Side-chain swaps in a minibinder against a Sphingobacterium DUF4286 protein

The target was a DUF4286 family protein from Sphingobacterium: MYLYNISILVESPVHDTFLHWLQSEWLPSIRHDVKFLKMLDTPHEGHTYCVQLVVNSENDIRIFRDDHLVALQQYIGTHYGEKVFLFDSTMEYLSGQ

The starting design was a minibinder of 71 residues: MITIEKVISREGNDYEVELDYDTGEVIIREIKDGKVINTLKINILQKPFYKKISAETLVSISEPIIKEVNQ

Structure prediction before any mutation:
């Protein structure tokens, strides 16, 4: 069982506009149960959010990337450029596996 | 090109950050008593921009994830 995490680092000047789009358009479009989290009390500049999902196989991560992550990457590239950074990571649960 | 940087987080934990500038792959290793005790691989998904992200920033976005997973 896997945790797929997407981290989104947003510069403060564009934060409110980007977050509004993310919560009103991209997040509602996702056809998977996801958790949306804000990192609190971070030492780095800007605002950091995570979108996380738990899946049974790595193939489900590939499907999620194709269905949803590509759209997020394209939108960010078109409208925000280097003002929004996007990262992903994949982790496997070890206990109860 | 692959770079390796050492970072001490705000919490005082030691990390080694390996960044592959050709792929955007980052390996973050937590070091304690000379041993790797945690590893997280992350990918920077916007390649032209990974030169603007410091090793310190990579640690600060990653450390909460590493600690939450390992509790």
């Amino acid at each position: 069982m896997y945790l797929y995490n997407i981290s989104i680092l947003v510069e403060s000047p564009v934060h409110d506009t980007f977050l509004h789009w993310l919560q009103s358009e991209w997040l509602p479009s996702i056809r998977h149960d996801v958790k949306f989290l804000k990192m609190l009390d971070t030492p780095h500049e800007g605002h950091t959010y995570c979108v996380q999902l738990v899946v049974n196989s790595e193939n489900d991560i590939r499907i999620f990337r194709d269905d949803h992550l590509v759209a997020l990457q394209q939108y960010i590239g078109t409208h925000y450029g280097e003002k929004v950074f996007l990262f992903d990571s994949t982790m496997e649960y070890l206990s109860g596996q | 090109m692959i770079t390796i940087e050492k970072v001490i987080s705000r919490e005082g934990n030691d990390y080694e950050v390996e960044l592959d500038y050709d792929t955007g792959e980052v390996i973050i290793r937590e070091i304690k008593d000379g041993k790797v005790i945690n590893t997280l691989k992350i990918n920077i998904l916007q390649k032209p921009f990974y030169k603007k992200i410091s090793a310190e920033t990579l640690v600060s976005i990653s450390e909460p994830i590493i600690k939450e997973v390992n509790q």

The site centered on a target strand running through F85, L86, F87 and D88 to M91. The binder laid its fourth strand alongside, with backbone hydrogen bonds from its N43 and L45 to target D88 and L86. The following binder loop covered target E82 and F85, and the binder's helix lay across target M39, P43, H44, F87 and M91.

All structures and outcomes described here were computed, and none was confirmed by experiment. Each variant was made from the best design so far, called the incumbent, and compared with it.

With T57I, in the binder's helix, the modelled interface deteriorated. Both threonine and isoleucine rested against target H44, so the larger, nonpolar side chain found no new partner. A small polar residue may be a better neighbor for this histidine, although the contacts showed no hydrogen bond from the threonine.

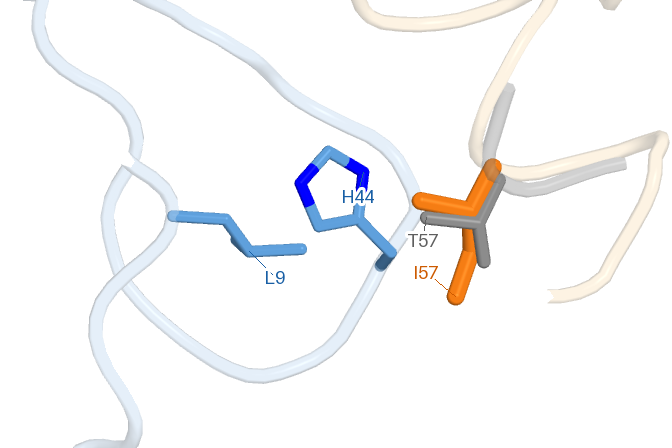
The T57I swap beside target L9 and H44, with the old side chain in gray, the new one in orange and target residues in blue. Throughout, dashed lines are the polar contacts of just the one model drawn; the description keeps to bonds found in a majority of the models.

Predicted affinity decreased with L45F, on the binder's fourth strand. Phenylalanine kept the leucine's packing against target L69, L86, F87 and D88, but its backbone no longer hydrogen bonded to target Q73 or L86. A new backbone bond from binder K41 to target T90 suggested that the strand had shifted to accommodate the ring.

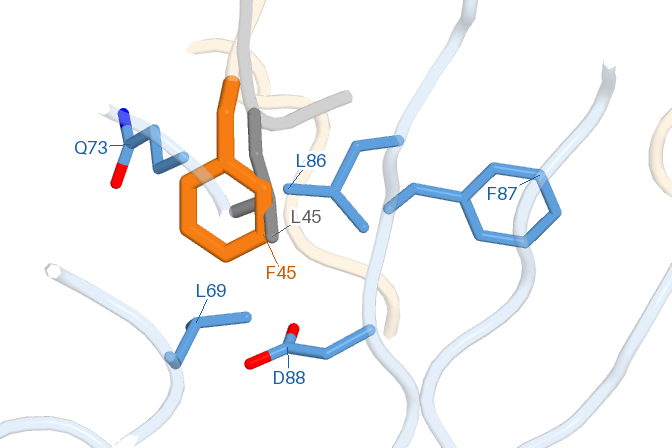
The L45F swap among target L69, Q73, L86, F87 and D88.

The helix swap S60D was disfavored by the calculation. Serine had touched target P43 and H44 and hydrogen bonded to the histidine, whereas aspartate kept only the proline contact. Binder I61 also lost touch with target H44. An acid can look like a natural partner for histidine, but here the small hydroxyl apparently had the better geometry.

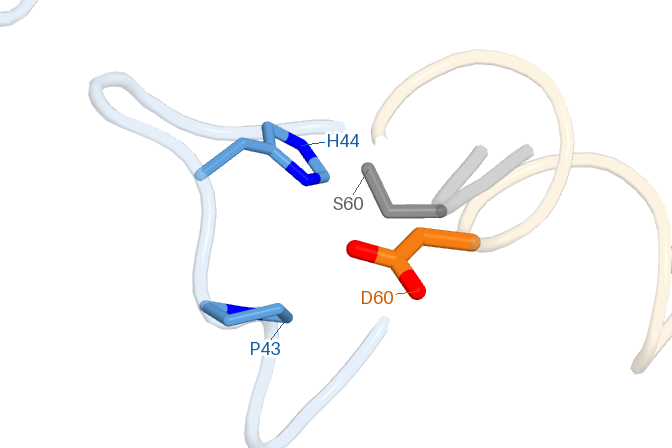
The S60D swap next to target P43 and H44.

Shortening the next helix residue, I61V, decreased predicted affinity. Valine still reached target F87 but exchanged target H44 for M39 and T48, while binder I44 and I53 both came away from target F87. Removing a single carbon seemed to rearrange the packing around that ring, and the new contacts did not compensate.

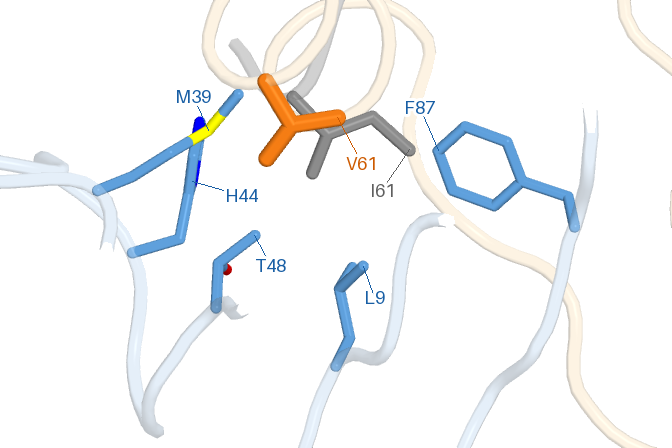
The I61V swap with target L9, M39, H44, T48 and F87.

I44A and L45Y were made together on the fourth strand, and the modelled interface improved, making this variant the incumbent. Alanine still touched target F87, and binder I42 and F49 now reached it too, perhaps because the smaller residue left room. Tyrosine kept the backbone pairing with target L86 and added a hydrogen bond to target D88, though binder R10 lost its salt bridge to target D41. The contrast with L45F could reflect the tyrosine hydroxyl, the neighboring alanine or both, since neither swap was tested alone.

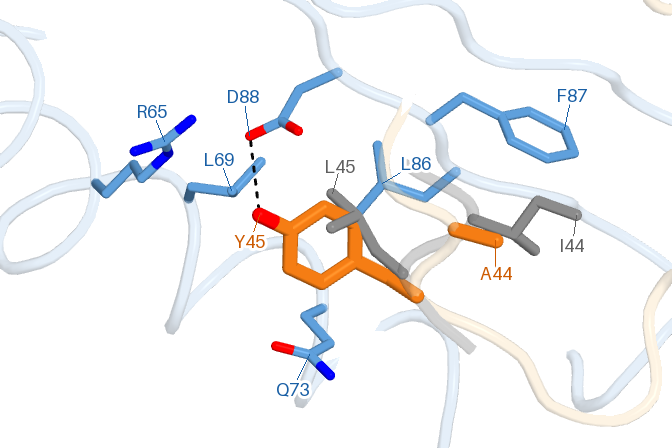
The I44A and L45Y swaps near target L69, Q73, L86, F87 and D88.

Combining F49Y in the loop with I65R in the helix was strongly disfavored by the calculation. In the incumbent, binder F49 had lain against target F85 and F87, and binder I65 against target N5 and M91. The variant could not be placed reliably on the target, leaving no new contacts to interpret. Burying a charged arginine is a plausible cost, but the added tyrosine hydroxyl may also have mattered.

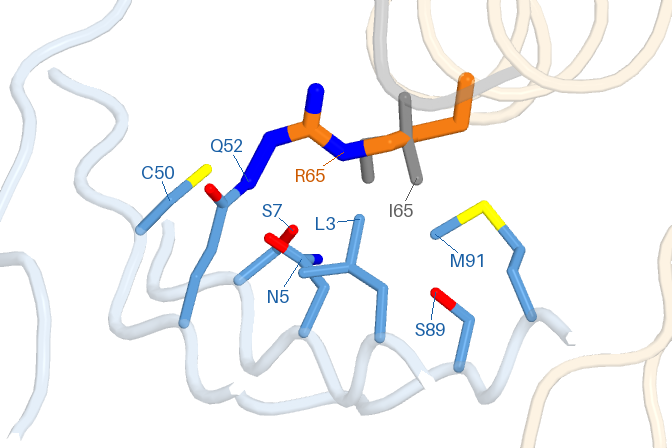
The I65R swap facing target L3, N5, S89 and M91.

Predicted affinity increased with Q46P, at the start of the binder loop, and the swap was carried forward. Glutamine had hydrogen bonded to the backbone of target V84 and L86. Proline gave up those bonds, kept contact with target F85 and added target E82. Next door, binder Y45 traded its hydrogen bond to target D88 for one to the backbone of target Q73, and binder R10 recovered its salt bridge. Proline restricts the backbone, so it may have held the strand's exit in a shape worth more than the lost bonds.

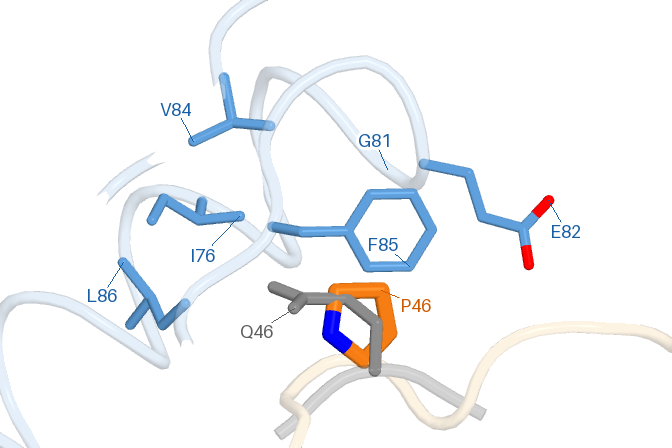
The Q46P swap beside target G81, E82, V84, F85 and L86.

I65L left predicted affinity essentially unchanged, and the incumbent kept its isoleucine. Leucine stayed against target N5 and touched target M91 in place of M39. This helix position appeared to accept either branching pattern in an aliphatic side chain of the same size.

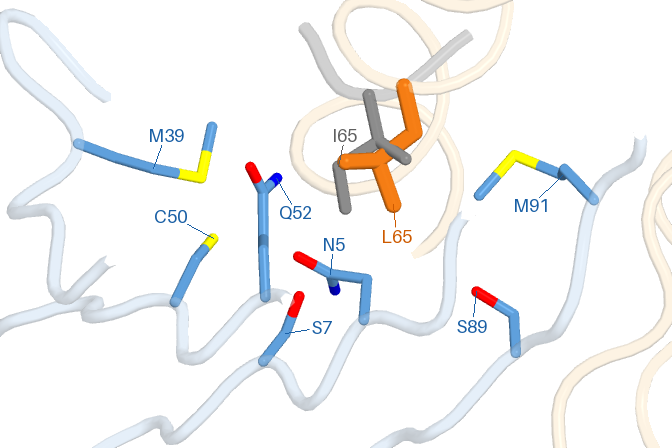
The I65L swap among target N5, M39, S89 and M91.

The modelled interface deteriorated sharply when P64I and V69F were introduced into the helix. Isoleucine touched target M39 as proline had, and phenylalanine kept the valine's contacts with target L3, M91 and Y93 while adding E92. These local contacts did not explain the drop. Farther away, binder Y45 lost its bond to target Q73, so added bulk or an altered helix shape may have changed how the whole binder sat.

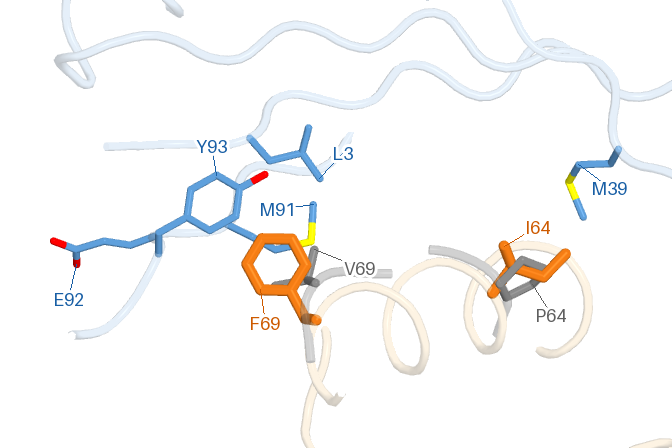
The P64I and V69F swaps with target L3, M39, M91, E92 and Y93.

With I65F, predicted affinity decreased greatly. Phenylalanine touched target N5 and M91, just as the tolerated leucine had, but binder Y45 again lost its bond to target Q73. Since the partners matched, size and shape were the likely difference: this spot seemed to fit a medium aliphatic group much better than a rigid ring.

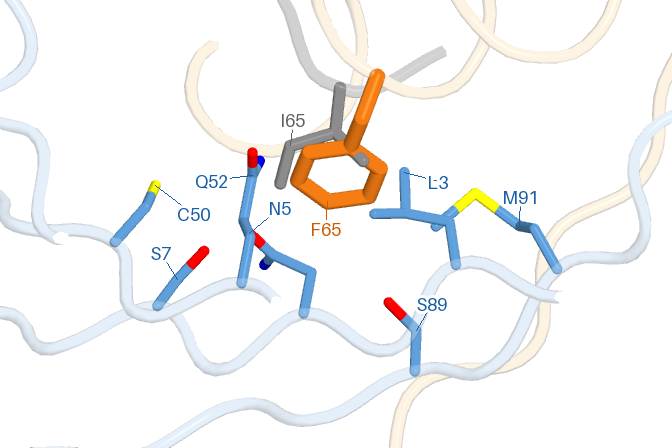
The I65F swap facing target L3, N5, S89 and M91.

A variant carrying K41L on the strand and L58Y in the helix was heavily disfavored by the calculation. Binder K41 had only grazed the target, whereas binder L58 had sat against target F87. No dependable arrangement of the complex emerged. Crowding of that ring by tyrosine is a reasonable suspicion, though the two swaps were not separated.

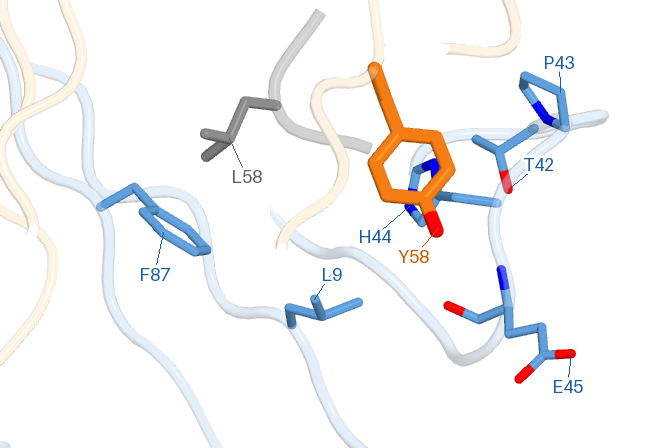
The L58Y swap, laid onto the earlier design's pose, near target L9, P43, H44 and F87.

P46E decreased predicted affinity. Glutamate restored much of the arrangement seen with glutamine, hydrogen bonding to the backbone of target L86 while binder Y45 returned from target Q73 to D88. Contact with target E82 was lost. This supported the idea that proline's shape mattered more here than a side-chain hydrogen bond.

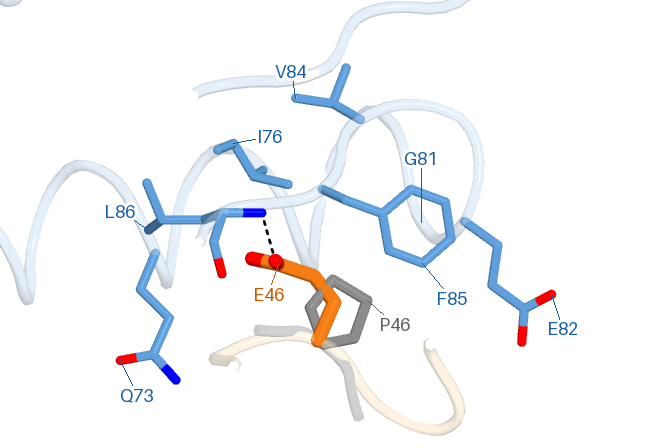
The P46E swap beside target Q73, E82, F85 and L86.

Together, the helix swaps T57D and S60G made the modelled interface deteriorate severely. Aspartate stayed against target H44, but glycine lost the serine's hydrogen bond to that histidine and only skimmed target M39 and P43. The bond from binder Y45 to target Q73 also disappeared. As with S60D, losing the hydroxyl may have hurt, although the new charge and glycine's tendency to loosen helices could have contributed.

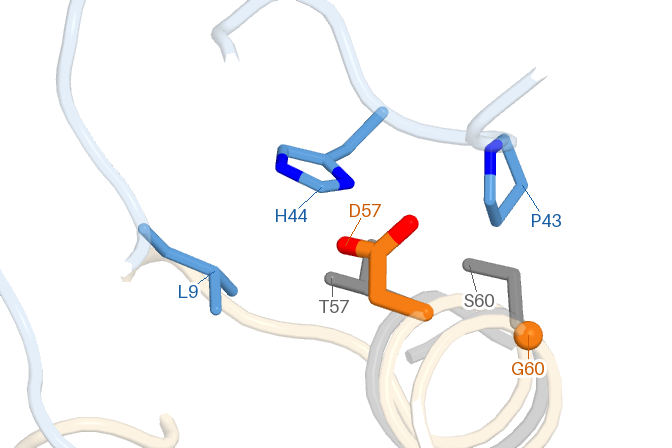
The T57D and S60G swaps next to target L9, P43 and H44.

The loop swap F49S was favored by the calculation and joined the incumbent. By this stage the phenylalanine had no consistent contact with the target, despite its earlier packing. Serine hydrogen bonded to target E82 through both its backbone and its side chain. The gain probably came from replacing an idle hydrophobic ring with a small donor suited to a carboxylate, and it showed how a position's role can change as its neighbors change.

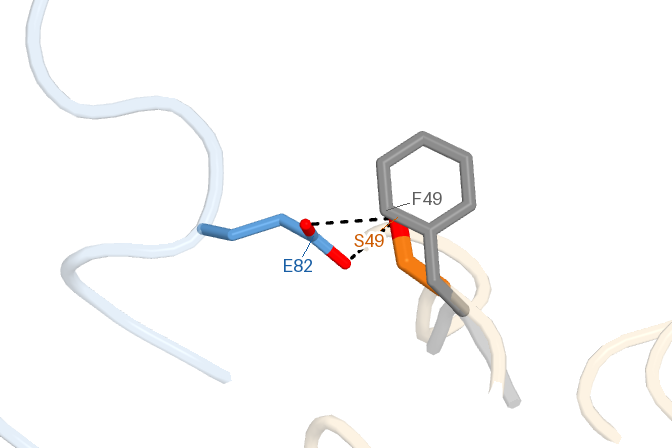
The F49S swap beside target E82.

Predicted affinity decreased steeply with P48K and K52I, both in the binder loop. The new lysine formed a salt bridge with target E82 but gave up the proline's contact with target F85. Isoleucine kept the old lysine's packing against target E82 and F85 but could not replace its salt bridge to target E11. Binder P46 also lost its packing, and binder Y45 its bond to target Q73, suggesting a disturbance of the whole loop that the new charge pair could not offset.

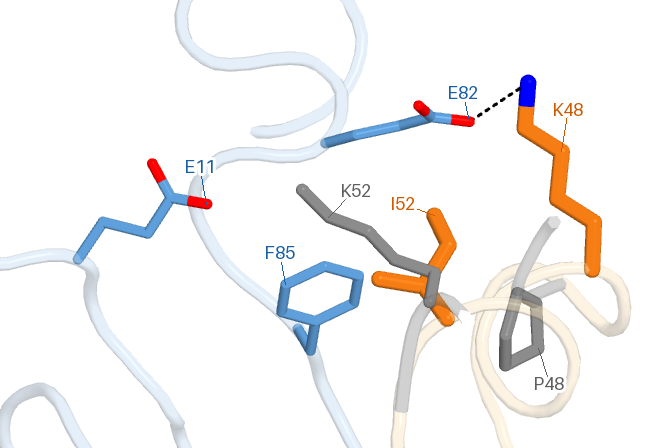
The P48K and K52I swaps with target E11, E82 and F85.

The calculation was indifferent to I42L on the fourth strand, so the swap was not kept. Either side chain reached target F87. Some packing was lost elsewhere, including that of binder I61 against target H44, a reminder that not every vanished contact carries a visible cost.

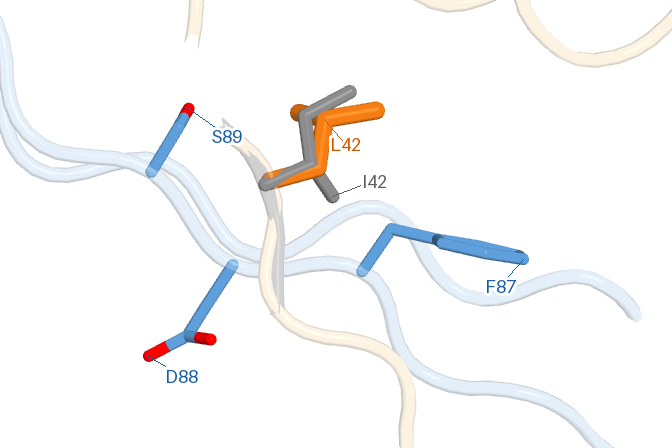
The I42L swap near target F87, D88 and S89.

With K41N, predicted affinity held about level and the incumbent stood. Both lysine and asparagine merely brushed target D88 and S89. Side chains alternate sides along a strand, and this one probably pointed away from the face that binder L40 and I42 presented to the target.

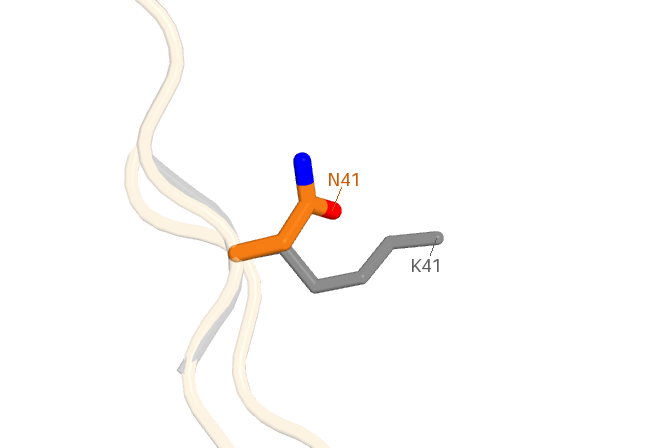
The K41N swap, with no target residue close enough to be drawn.

P46K made the modelled interface deteriorate greatly. Lysine hydrogen bonded to the backbone of target G81 but abandoned the packing against target E82 and F85. Binder Y45 switched from target Q73 back to D88, and binder S49 lost its backbone bond to target E82. Neutral, acidic and basic flexible residues had now all fared worse than proline, pointing to shape and rigidity more than charge.

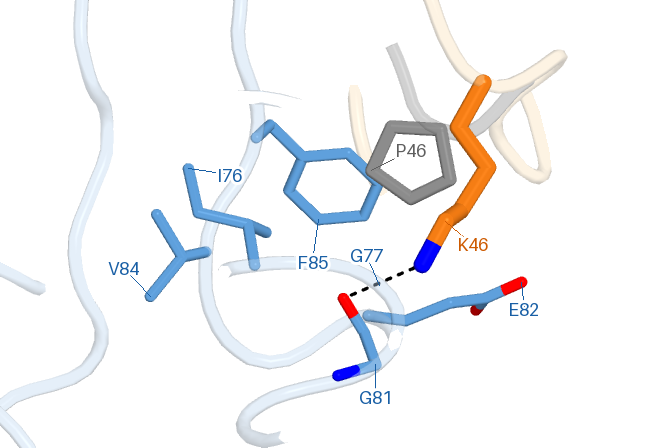
The P46K swap among target I76, G77, G81, E82 and F85.

On the fourth strand, A44Y was disfavored by the calculation. Tyrosine kept contact with target F87 and added F85, but binder P48 came off that second ring, while binder P46 lost its packing and binder S49 its backbone bond with target E82. The large side chain seemed to win its own contact at the loop's expense.

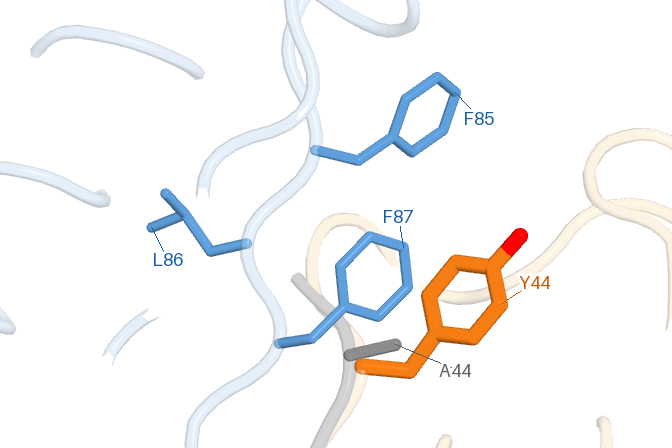
The A44Y swap beside target F85, L86 and F87.

The best design overall carried I44A, L45Y, Q46P and F49S. Its interface was predicted with confidence, and the calculation favored it strongly over the start.

Its sequence was: MITIEKVISREGNDYEVELDYDTGEVIIREIKDGKVINTLKINAYPKPSYKKISAETLVSISEPIIKEVNQ

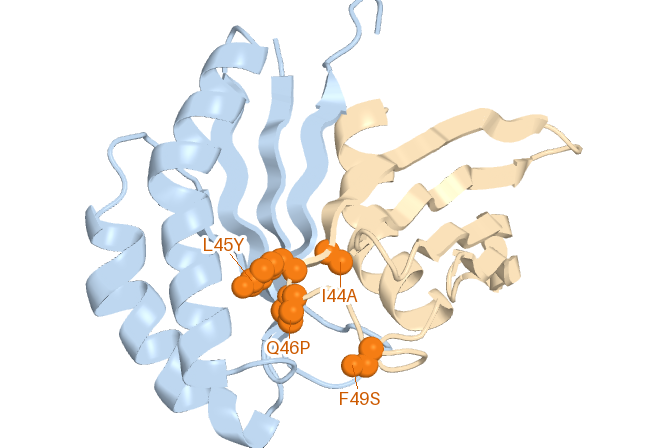
The whole final complex, with the target in pale blue, the binder in pale orange and the side chains that differ from the start as orange spheres.

For this target, the predictions favored a binder strand paired through its positions 43 and 45 with the backbone of target D88 and L86. Tyrosine at binder 45 did well in combination with alanine at 44, followed by proline at 46. Once that proline was present, every variant seen to lose the bond from binder Y45 to target Q73 was disfavored, although the bond may have been a sign of good seating as much as a cause. In the binder loop, the preferred design offered serine at 49 to target E82, and retained P48 against target F85 and K52 paired with target E11.

Around target F87, the favored design kept aliphatic side chains at binder 42, 53, 58 and 61, with leucine also acceptable at 42. Target H44 was best served by the small hydroxyl residues T57 and S60 of the binder, and the patch around target N5 and M91 by isoleucine or leucine at binder 65. The predictions argued against aromatic bulk at binder 44 or 65, flexible polar residues at 46, isoleucine at 57, aspartate at 60, a shorter side chain at 61, and phenylalanine at 45 beside the original isoleucine. Overall, they favored side chains that fitted the site while leaving the strand pairing and the neighboring loop in place.